# Nanobody changes against the helical face of YbeY from Calditerrivibrio nitroreducens

The target is the endoribonuclease YbeY from Calditerrivibrio nitroreducens, a member of a bacterial family linked to ribosomal RNA maturation. The binder is a nanobody, numbered here straight along its chain.

Target sequence: MEIIFLIDNEKDYPLNVDMLQDISYEILKHEKISFPFNTAEISLVITDDEEMKEINRLYRKIDSTTDVLSFPINDGKDIKSNILGDIVISYDKAKSQSVENECTIEEEIAFLFIHGLLHLLGYDHDSSEVDEKEMFEMQEDFFQKFFNK

Starting nanobody: QVQLVESGGGSVQAGGSLRLSCAASGRISSIKYMAWFRQAPGKERENVAVINWVEDITYYAESVKGRFTISRDNAKNTVYLQMNSLKPEDTAVYYCAALAFDSEDIPEPEYYSYWGQGTQVTVSS

Co-folded model of the target and the binder:
């Protein structure tokens, strides 16, 4: 399985792309997920609260910032494309949340990225309380396995 | 991972008051709602009160409305349950719980992600 990132980081925020690639590989391997052409492509945008607020307003009709947004290509868990979609992370939110959570910014970005990736893979496709709890538990489990936290 | 620690339980005469505290630590940004539950001997655990961090929306079980008040101190990441006009039927182990996702309905106890160890409240006649 080859993981291809398309990265938009115009403000050149510190970003450990190798770590995010390793996390993606481990999640896909553990979940036994395969794609056409044995590749997975992920668009990753690292931005600020101002741009995040604009994106959230345009696409979710919510006039506020948030920490992570995901825009999947596939329909739920029906994986037909190796282009998974977009993950957008606010660096400002990751920074403030890392202080609240007593972790590094790198760790917080990883936590948010895992959330985004699970969404792209369709783990919340029914939007039920069961699906949301399951996805959150998976997010915590993967984070703990990778960072021992 | 979030840790919840309850305090403030004890014994009190009917008509008395107690204030329970629940301090949260760890990955605080994952918490969306905080709640108090209670479980009396031989009964199922029941929701007592719920509070949202952002919208200041509260819910109370009918049996405690007007007597109990849930509140929060965001600076200390602590939720309180002020219990007034206590009755023997309020005797139970009280649990603090946290919900890690947004919900429009008050979910069943099985959907809460984190739980404290509980604190005993005993109300004597």
């Amino acid at each position: 399985m080859e993981i291809i990132f398309l990265i938009d980081n115009e403000k050149d925020y510190p970003l450990n792309v190798d770590m995010l690639q390793d996390i993606s590989y481990e999640i896909l391997k553990h979940e036994k997920i395969s794609f056409p052409f044995n590749t997975a492509e992920i668009s990753l945008v690292i931005t600020d609260d101002e741009e995040m607020k604009e994106i959230n307003r345009l696409y979710r009709k919510i006039d506020s910032t948030t920490d992570v947004l995901s825009f999947p290509i596939n329909d739920g868990k029906d994986i037909k494309s190796n282009i998974l979609g977009d993950i957008v992370i606010s660096y400002d939110k990751a920074k403030s949340q890392s202080v609240e959570n007593e972790c590094t910014i790198e760790e917080e970005i990883a936590f948010l990225f895992i959330h985004g990736l699970l969404h792209l893979l369709g783990y919340d496709h029914d939007s039920s309380e069961v699906d949301e709890k399951e996805m959150f538990e998976m997010q915590e489990d993967f984070f703990q396995k990778f960072f021992n936290k | 991972q979030v840790q919840l620690v309850e305090s403030g339980g004890g014994s009190v005469q009917a008509g008395g008051s107690l204030r329970l505290s629940c301090a949260a630590s760890g990955r605080i940004s994952s918490i969306k709602y905080m709640a108090w539950f209670r479980q009396a001997p031989g009964k199922e655990r029941e929701n007592v009160a719920v509070i949202n961090w952002v919208e200041d929306i509260t819910y109370y079980a009918e049996s405690v409305k007007g007597r109990f008040t849930i509140s929060r101190d965001n600076a200390k990441n602590t939720v309180y349950l002020q219990m007034n006009s206590l009755k023997p039927e309020d005797t139970a182990v009280y649990y603090c719980a946290a919900l890690a996702f947004d919900s429009e309905d008050i979910p069943e106890p099985e959907y809460y992600s984190y739980w404290g160890q509980g604190t005993q409240v005993t109300v004597s006649s």

The site is mostly helical. Target Phe111 and Phe136 offer greasy surface, while Glu108, Glu129, Glu132 and Glu140 make much of the rest acidic, with Lys133 as a basic spot among them. Two nanobody loops do most of the work. In CDR1, Arg27 paired with target Glu108, and Ile28 and Ser29 bonded to Asn101. In CDR3, Phe101, Ser103, Tyr111 and Tyr114 covered the stretch from Glu129 to Glu140.

Every structure, gain, loss and neutral result below is a computational estimate, not a measurement.

## Step 1: F101G

Phe101, in the binder's CDR3, lay against target Glu129, Glu132 and Lys133. The change to glycine removed its whole side chain.

The variant ranked far lower, so the parent stayed. The model no longer gave a trustworthy placement of the binder. The likely reason is lost bulk: glycine has no side chain with which to cover this patch.

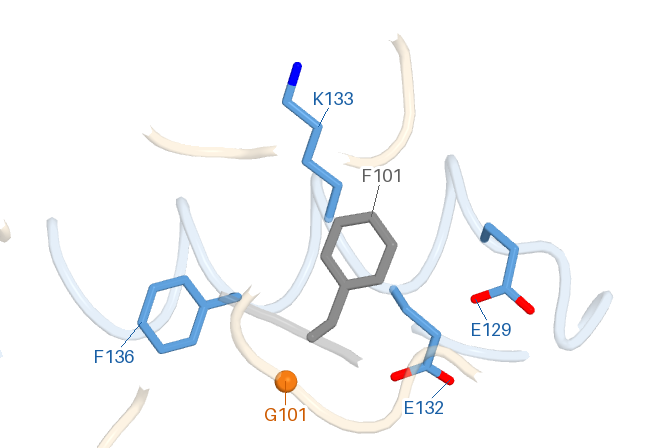
Close-up of F101G near target Glu129, Glu132, Lys133 and Phe136, with the old side chain in gray, the new one in orange and the target's residues in blue. Only one of the repeated predictions is pictured each time, with dashes for its possible hydrogen bonds; the text goes by what most predictions agree on, which may be fewer bonds.

## Step 2: I28H, S30V and S103R

Three changes came together. In CDR1, Ile28 made a backbone hydrogen bond to target Asn101, and Ser30 touched Phe136. In CDR3, Ser103 hydrogen-bonded to Glu129.

The combination was predicted to be strongly damaging, and the parent was kept. No reliable pose remained, so there were no new contacts to read. The three changes can't be separated here, and the contacts don't say which one did the harm.

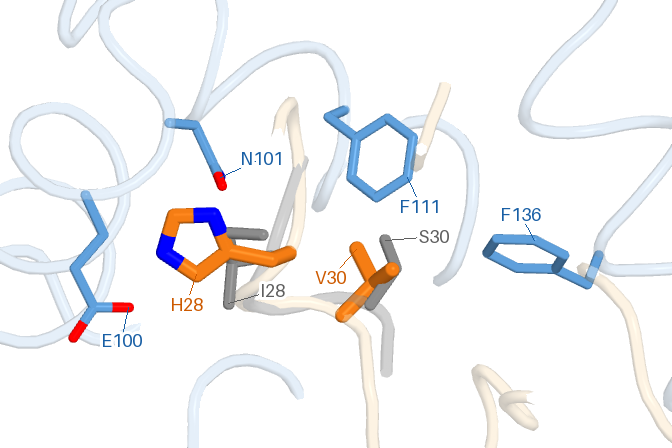
Close-up of S30V and I28H near target Glu100, Asn101, Phe111 and Phe136.

## Step 3: F101K

Phe101 was changed again, this time to lysine. It still sat against target Glu129, Glu132 and Lys133, so the new positive charge would arrive near two acids and one base.

Predicted affinity decreased sharply, and the parent was unchanged. Again the binder could not be placed with confidence. Lysine probably gave up too much greasy surface, and any attraction to the glutamates did not make up for it.

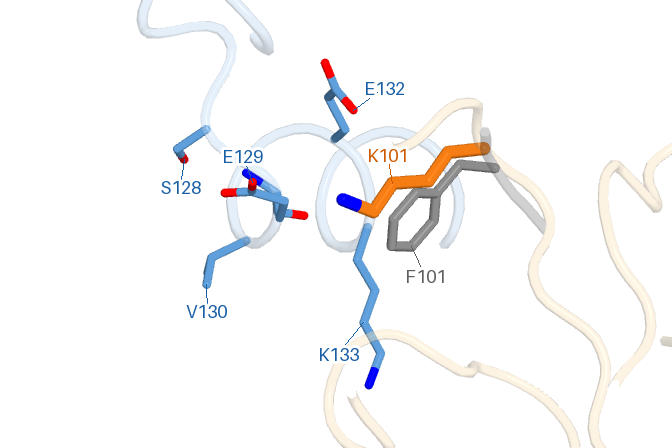
Close-up of F101K near target Ser128, Glu129, Val130, Glu132 and Lys133.

## Step 4: R27L and F101L

Arg27, in CDR1, rested on target Asn101 and Phe111 and formed a salt bridge with Glu108. Phe101 held its usual place by Glu129, Glu132 and Lys133. Both became leucine.

The pair ranked far lower than the parent, which was retained. The pose was lost once more. Leucine has no charge to pair with Glu108, which may be part of the problem, but the two changes were not tested apart.

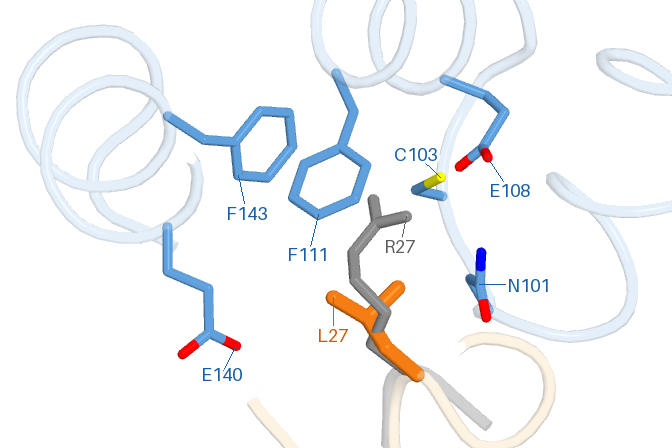
Close-up of R27L, laid onto the earlier design's pose, near target Asn101, Cys103, Glu108, Phe111, Glu140 and Phe143.

## Step 5: S29T

Ser29, in CDR1, touched target Gln97 and made two hydrogen bonds to Asn101, one through its backbone. Threonine keeps the hydroxyl and adds a methyl group.

This change was predicted to be advantageous, and the variant became the new parent. Thr29 kept both hydrogen bonds and now also contacted Glu100 and the side of Asn101. Elsewhere, binder Pro107 came up against Glu129. The extra methyl probably filled space without costing any polar contact.

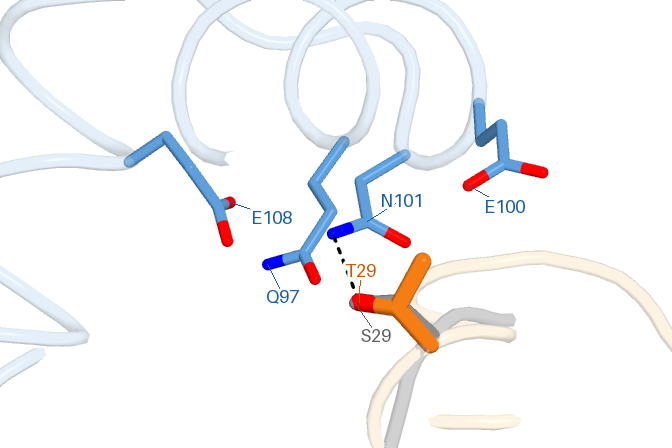
Close-up of S29T near target Gln97, Glu100, Asn101 and Glu108.

## Step 6: Y111L and S113F

Both positions are in CDR3. Tyr111 lay along target Glu129, Val130 and Lys133, while Ser113 made a small contact with Phe136.

The double variant ranked lower, and the S29T design remained the parent. Phe113 reached Lys133, Phe136 and Glu137, but Leu111 kept only Glu129, and Pro107 lost its contact there. The smaller leucine may have covered less of the helix, though the shares of the two changes are unknown.

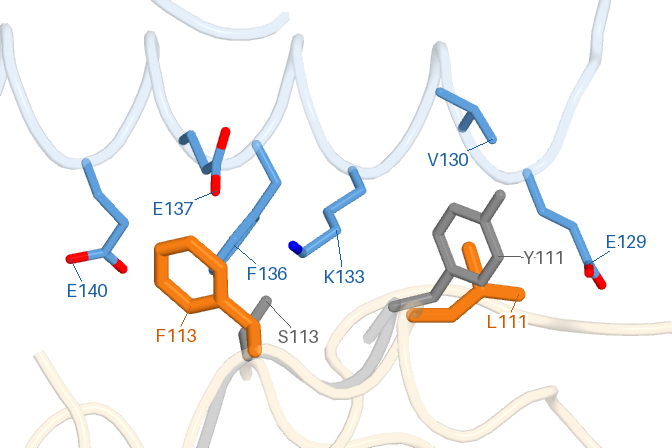
Close-up of Y111L and S113F near target Glu129, Val130, Lys133, Phe136, Glu137 and Glu140.

## Step 7: S113I

Here Ser113, still touching target Phe136, was changed alone, to isoleucine.

The change was predicted to be tolerated, with no real difference in rank, so the parent stood. Ile113 touched Lys133 as well as Phe136, and the binder's Gln1 gained a hydrogen bond to Gln144. Those added contacts don't explain why the ranking failed to move.

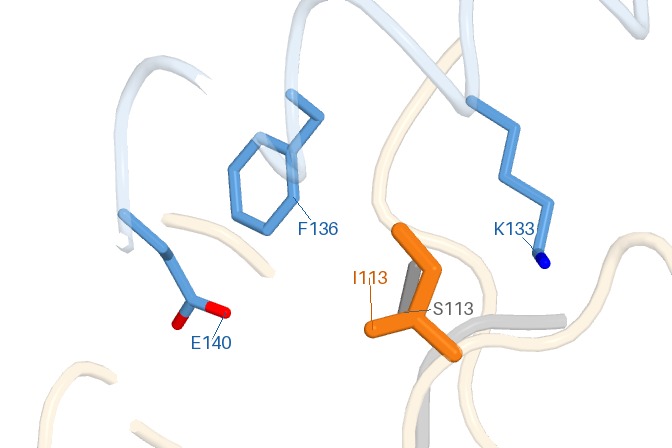
Close-up of S113I near target Lys133, Phe136 and Glu140.

## Step 8: R27N, S103T and Y111F

Arg27 held its salt bridge to target Glu108 and its contacts with Asn101 and Phe111. Ser103 hydrogen-bonded to Glu129, and Tyr111 lay on Glu129, Val130 and Lys133. All three were changed at once.

Predicted affinity fell by a large margin, and the parent was not replaced. No dependable pose survived. Asparagine carries no charge to pair with Glu108, which is a plausible contributor, but the set can't be pulled apart.

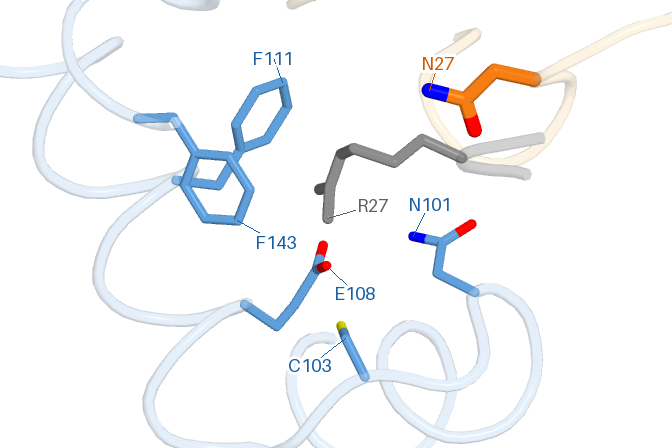
Close-up of R27N near target Asn101, Cys103, Glu108, Phe111 and Phe143.

## Step 9: Y111L

This step made the leucine change at Tyr111 by itself. The tyrosine touched target Glu129, Val130 and Lys133.

The variant ranked level with the parent, which stayed in place. Leu111 held on to Glu129 and Val130 but lost Lys133, and Pro107 again lost Glu129. Greasy contact with Val130 may be enough at this position. The result also suggests that the drop in Step 6 was not due to Y111L alone.

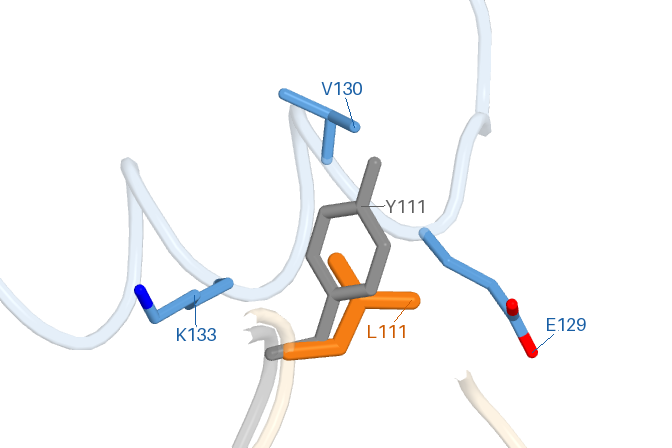
Close-up of Y111L near target Glu129, Val130 and Lys133.

## Step 10: S30V, F101I and D105N

Ser30 touched target Phe136, and Phe101 covered Glu129, Glu132 and Lys133. Asp105, in CDR3, was only marginally near Glu129. The three changes were made together.

The combination ranked higher and became the new parent. Val30 touched both Phe111 and Phe136, Ile101 kept all three of Phe101's contacts, and Asn105 hydrogen-bonded to Glu129. Binder Glu104 also gained a backbone hydrogen bond to Glu129, while Pro107 lost its contact. Replacing an acid beside Glu129 with a neutral residue probably eased repulsion, but the credit can't be divided among the three.

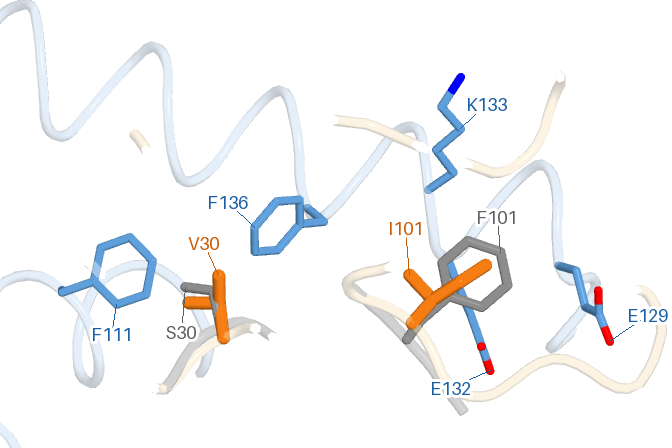
Close-up of F101I and S30V near target Phe111, Glu129, Glu132, Lys133 and Phe136.

## Step 11: S103D

Ser103 still hydrogen-bonded to target Glu129. Aspartate put a negative charge in its place.

The change was predicted to be damaging, and the Step 10 design remained the parent. Asp103 sat close to Glu129, and the hydrogen bonds from Glu104 and Asn105 to that residue both disappeared. Repulsion between like charges is the probable cause.

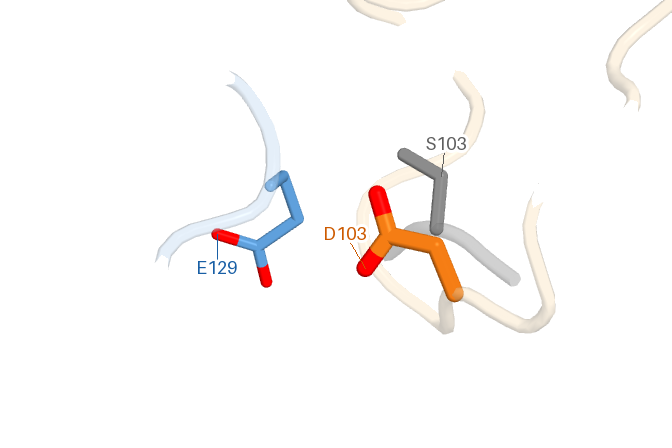
Close-up of S103D near target Glu129.

## Step 12: R27F and D102E

Arg27 kept its salt bridge to target Glu108 and its contacts with Asn101 and Phe111. Asp102, in CDR3, was at the fringe of Glu129 and Glu132.

The pair ranked lower, leaving the parent as it was. Phe27 touched more residues than arginine had, namely Asn101, Cys103, Glu108, Phe111 and Phe143, while Glu102 stayed at the fringe. Aromatic contact probably did not repay the lost charge pairing, although D102E may have played a part.

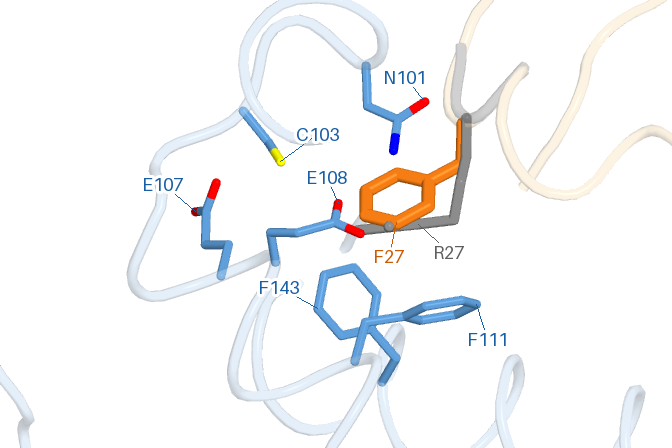
Close-up of R27F near target Asn101, Cys103, Glu107, Glu108, Phe111 and Phe143.

## Step 13: S113I

The serine-to-isoleucine change was repeated in the newer parent, where Ser113 only grazed target Lys133, Phe136 and Glu137.

It was again predicted to be neutral, and the parent carried on. Ile113 made firmer contact with Lys133 and Phe136. As in Step 7, the contacts don't show why this earned nothing.

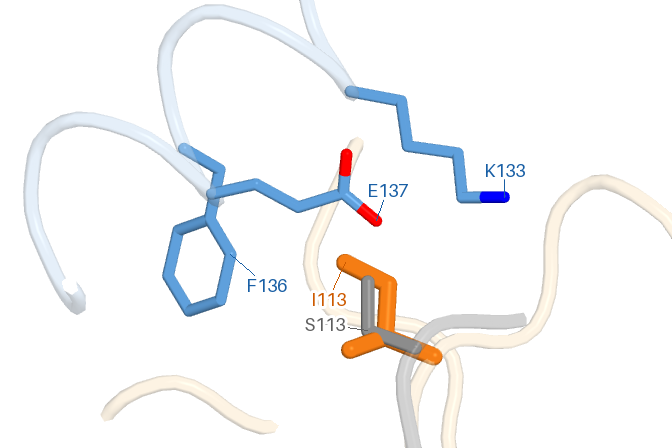
Close-up of S113I near target Lys133, Phe136 and Glu137.

## Step 14: M34I and Y111L

Met34, at the end of CDR1, had no steady contact with the target. Tyr111 now touched Glu129 and Val130.

Predicted affinity increased, and this design became the new parent. Leu111 kept both of the tyrosine's contacts, and Ile34 still touched nothing on the target. Y111L had been neutral alone in an earlier parent, so M34I may have helped indirectly, or the two may work together. The contacts don't settle it.

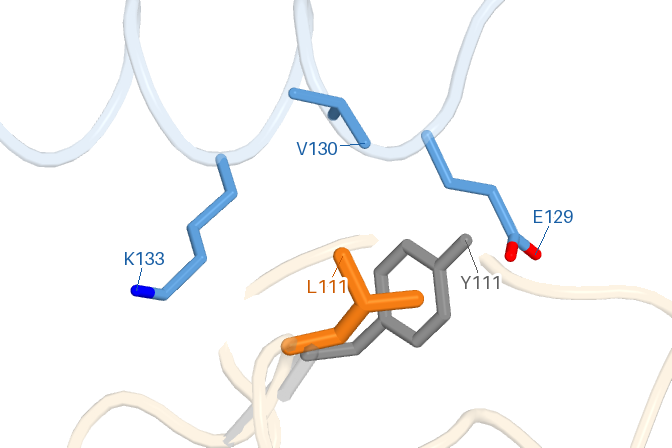
Close-up of Y111L near target Glu129, Val130 and Lys133.

## Step 15: Y33H and E108N

Tyr33 in CDR1 and the binder's own Glu108 in CDR3 (not the target's Glu108) both lacked steady contact with the target.

The two changes were predicted to be tolerated, with the ranking about even, and the parent was kept. Neither new residue gained a contact, which fits positions away from the interface.

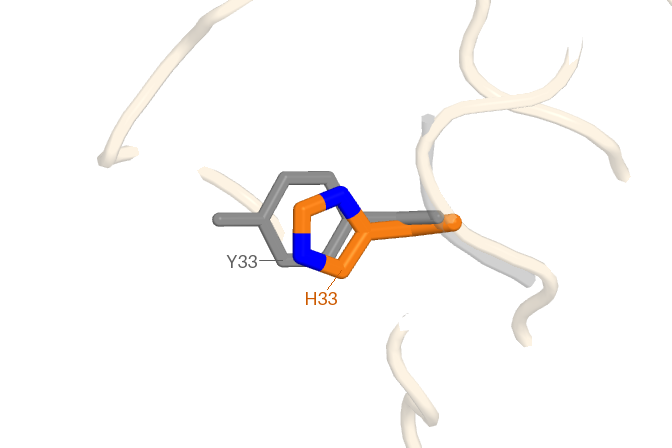
Close-up of Y33H, with no target residue close enough to be drawn.

## Step 16: R27W

Arg27 was changed alone, to tryptophan. The arginine touched target Asn101, Phe111 and Phe143 and paired with Glu108.

The variant ranked lower, so the parent held. Trp27 spread over Asn101, Cys103, Glu107, Glu108, Phe111 and Phe143, yet had no positive charge to offer Glu108. Losing the salt bridge probably outweighed the added aromatic contact.

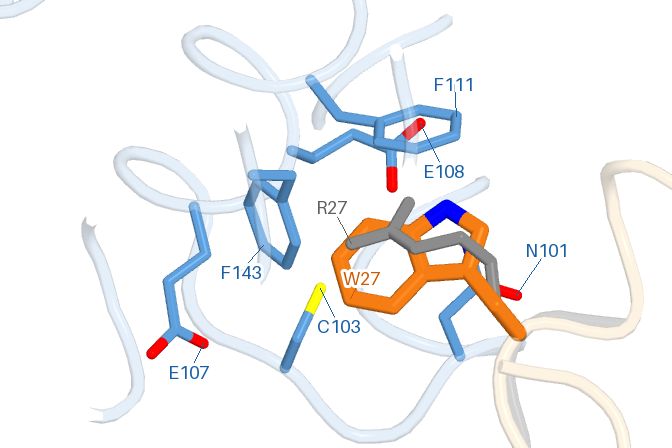
Close-up of R27W near target Asn101, Cys103, Glu107, Glu108, Phe111 and Phe143.

## Step 17: D56S and S113I

Asp56, in CDR2, had no steady contact with the target, and Ser113 only skimmed Lys133, Phe136 and Glu137.

Together they left the ranking about where it was, and the parent did not change. Ile113 settled on Lys133 and Phe136, while Ser56 touched nothing. CDR2 appears to sit outside the contact area, which would explain the indifference to D56S.

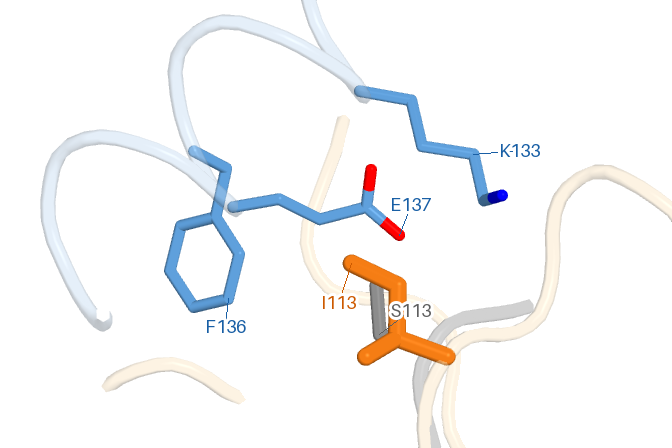
Close-up of S113I near target Lys133, Phe136 and Glu137.

## Step 18: I57S

Ile57, also in CDR2, had no steady contact with the target either. Serine made it smaller and polar.

The change was predicted to be neutral, and the parent stayed. Ser57 made no contact, as expected for a residue away from the interface.

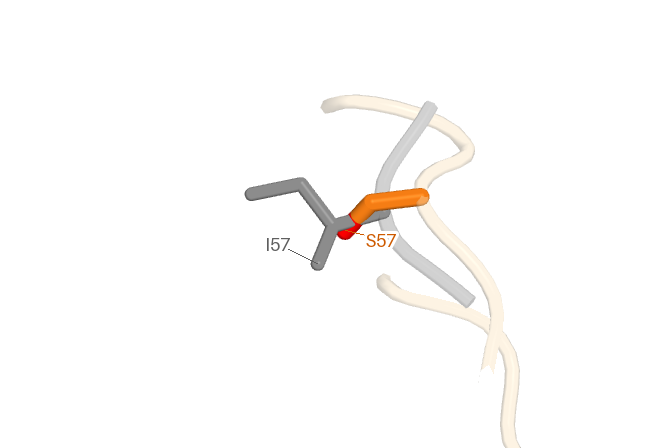
Close-up of I57S, with no target residue close enough to be drawn.

## The design that came out on top

The best design was the one from Step 14. It carries S29T, S30V, M34I, F101I, D105N and Y111L, and it ranked far higher than the start. Its predicted interface is only moderately confident.

Final nanobody: QVQLVESGGGSVQAGGSLRLSCAASGRITVIKYIAWFRQAPGKERENVAVINWVEDITYYAESVKGRFTISRDNAKNTVYLQMNSLKPEDTAVYYCAALAIDSENIPEPELYSYWGQGTQVTVSS

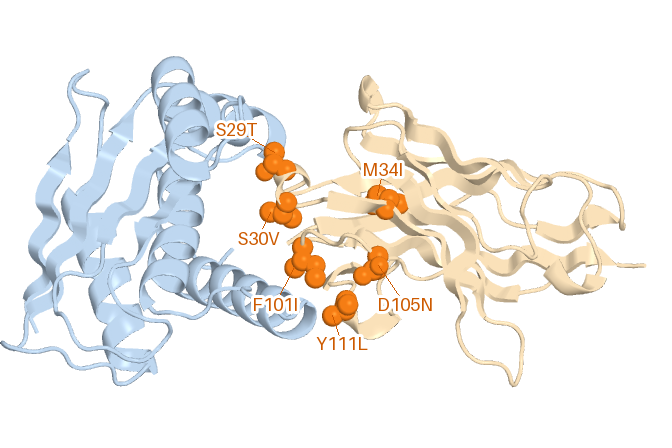
The whole final complex, with the target in pale blue, the binder in pale orange and the side chains that differ from the start as orange spheres.

## What this target wants from a binder

The predictions favor a positive charge at position 27, facing target Glu108. Every replacement there ranked lower, and tryptophan did so on its own despite touching more of the target. Next to it, position 29 favors threonine, which keeps the hydrogen bonds to Asn101 and adds a little bulk. Valine at 30 suits the greasy surface of Phe111 and Phe136, but it has been seen only in combinations, one good and one bad.

In CDR3, position 101 needs a sizable greasy side chain against Glu129, Glu132 and Lys133. Glycine and lysine each failed alone. Isoleucine belonged to a successful set, while leucine was tested only alongside the loss of Arg27, so its own merit is unknown. Position 111 accepts tyrosine or leucine beside Val130.

Around Glu129, the predictions favor small, neutral, polar side chains. Serine at 103 served well and aspartate there was harmful, while asparagine at 105 came with a gain it shared with two other changes. Avoid adding negative charge here.

Extra contact is not a goal in itself: isoleucine at 113 touched more of the target and never improved the ranking. The changes tested at 33, 56, 57 and 108 of the binder made little difference, so those positions look free to serve other needs.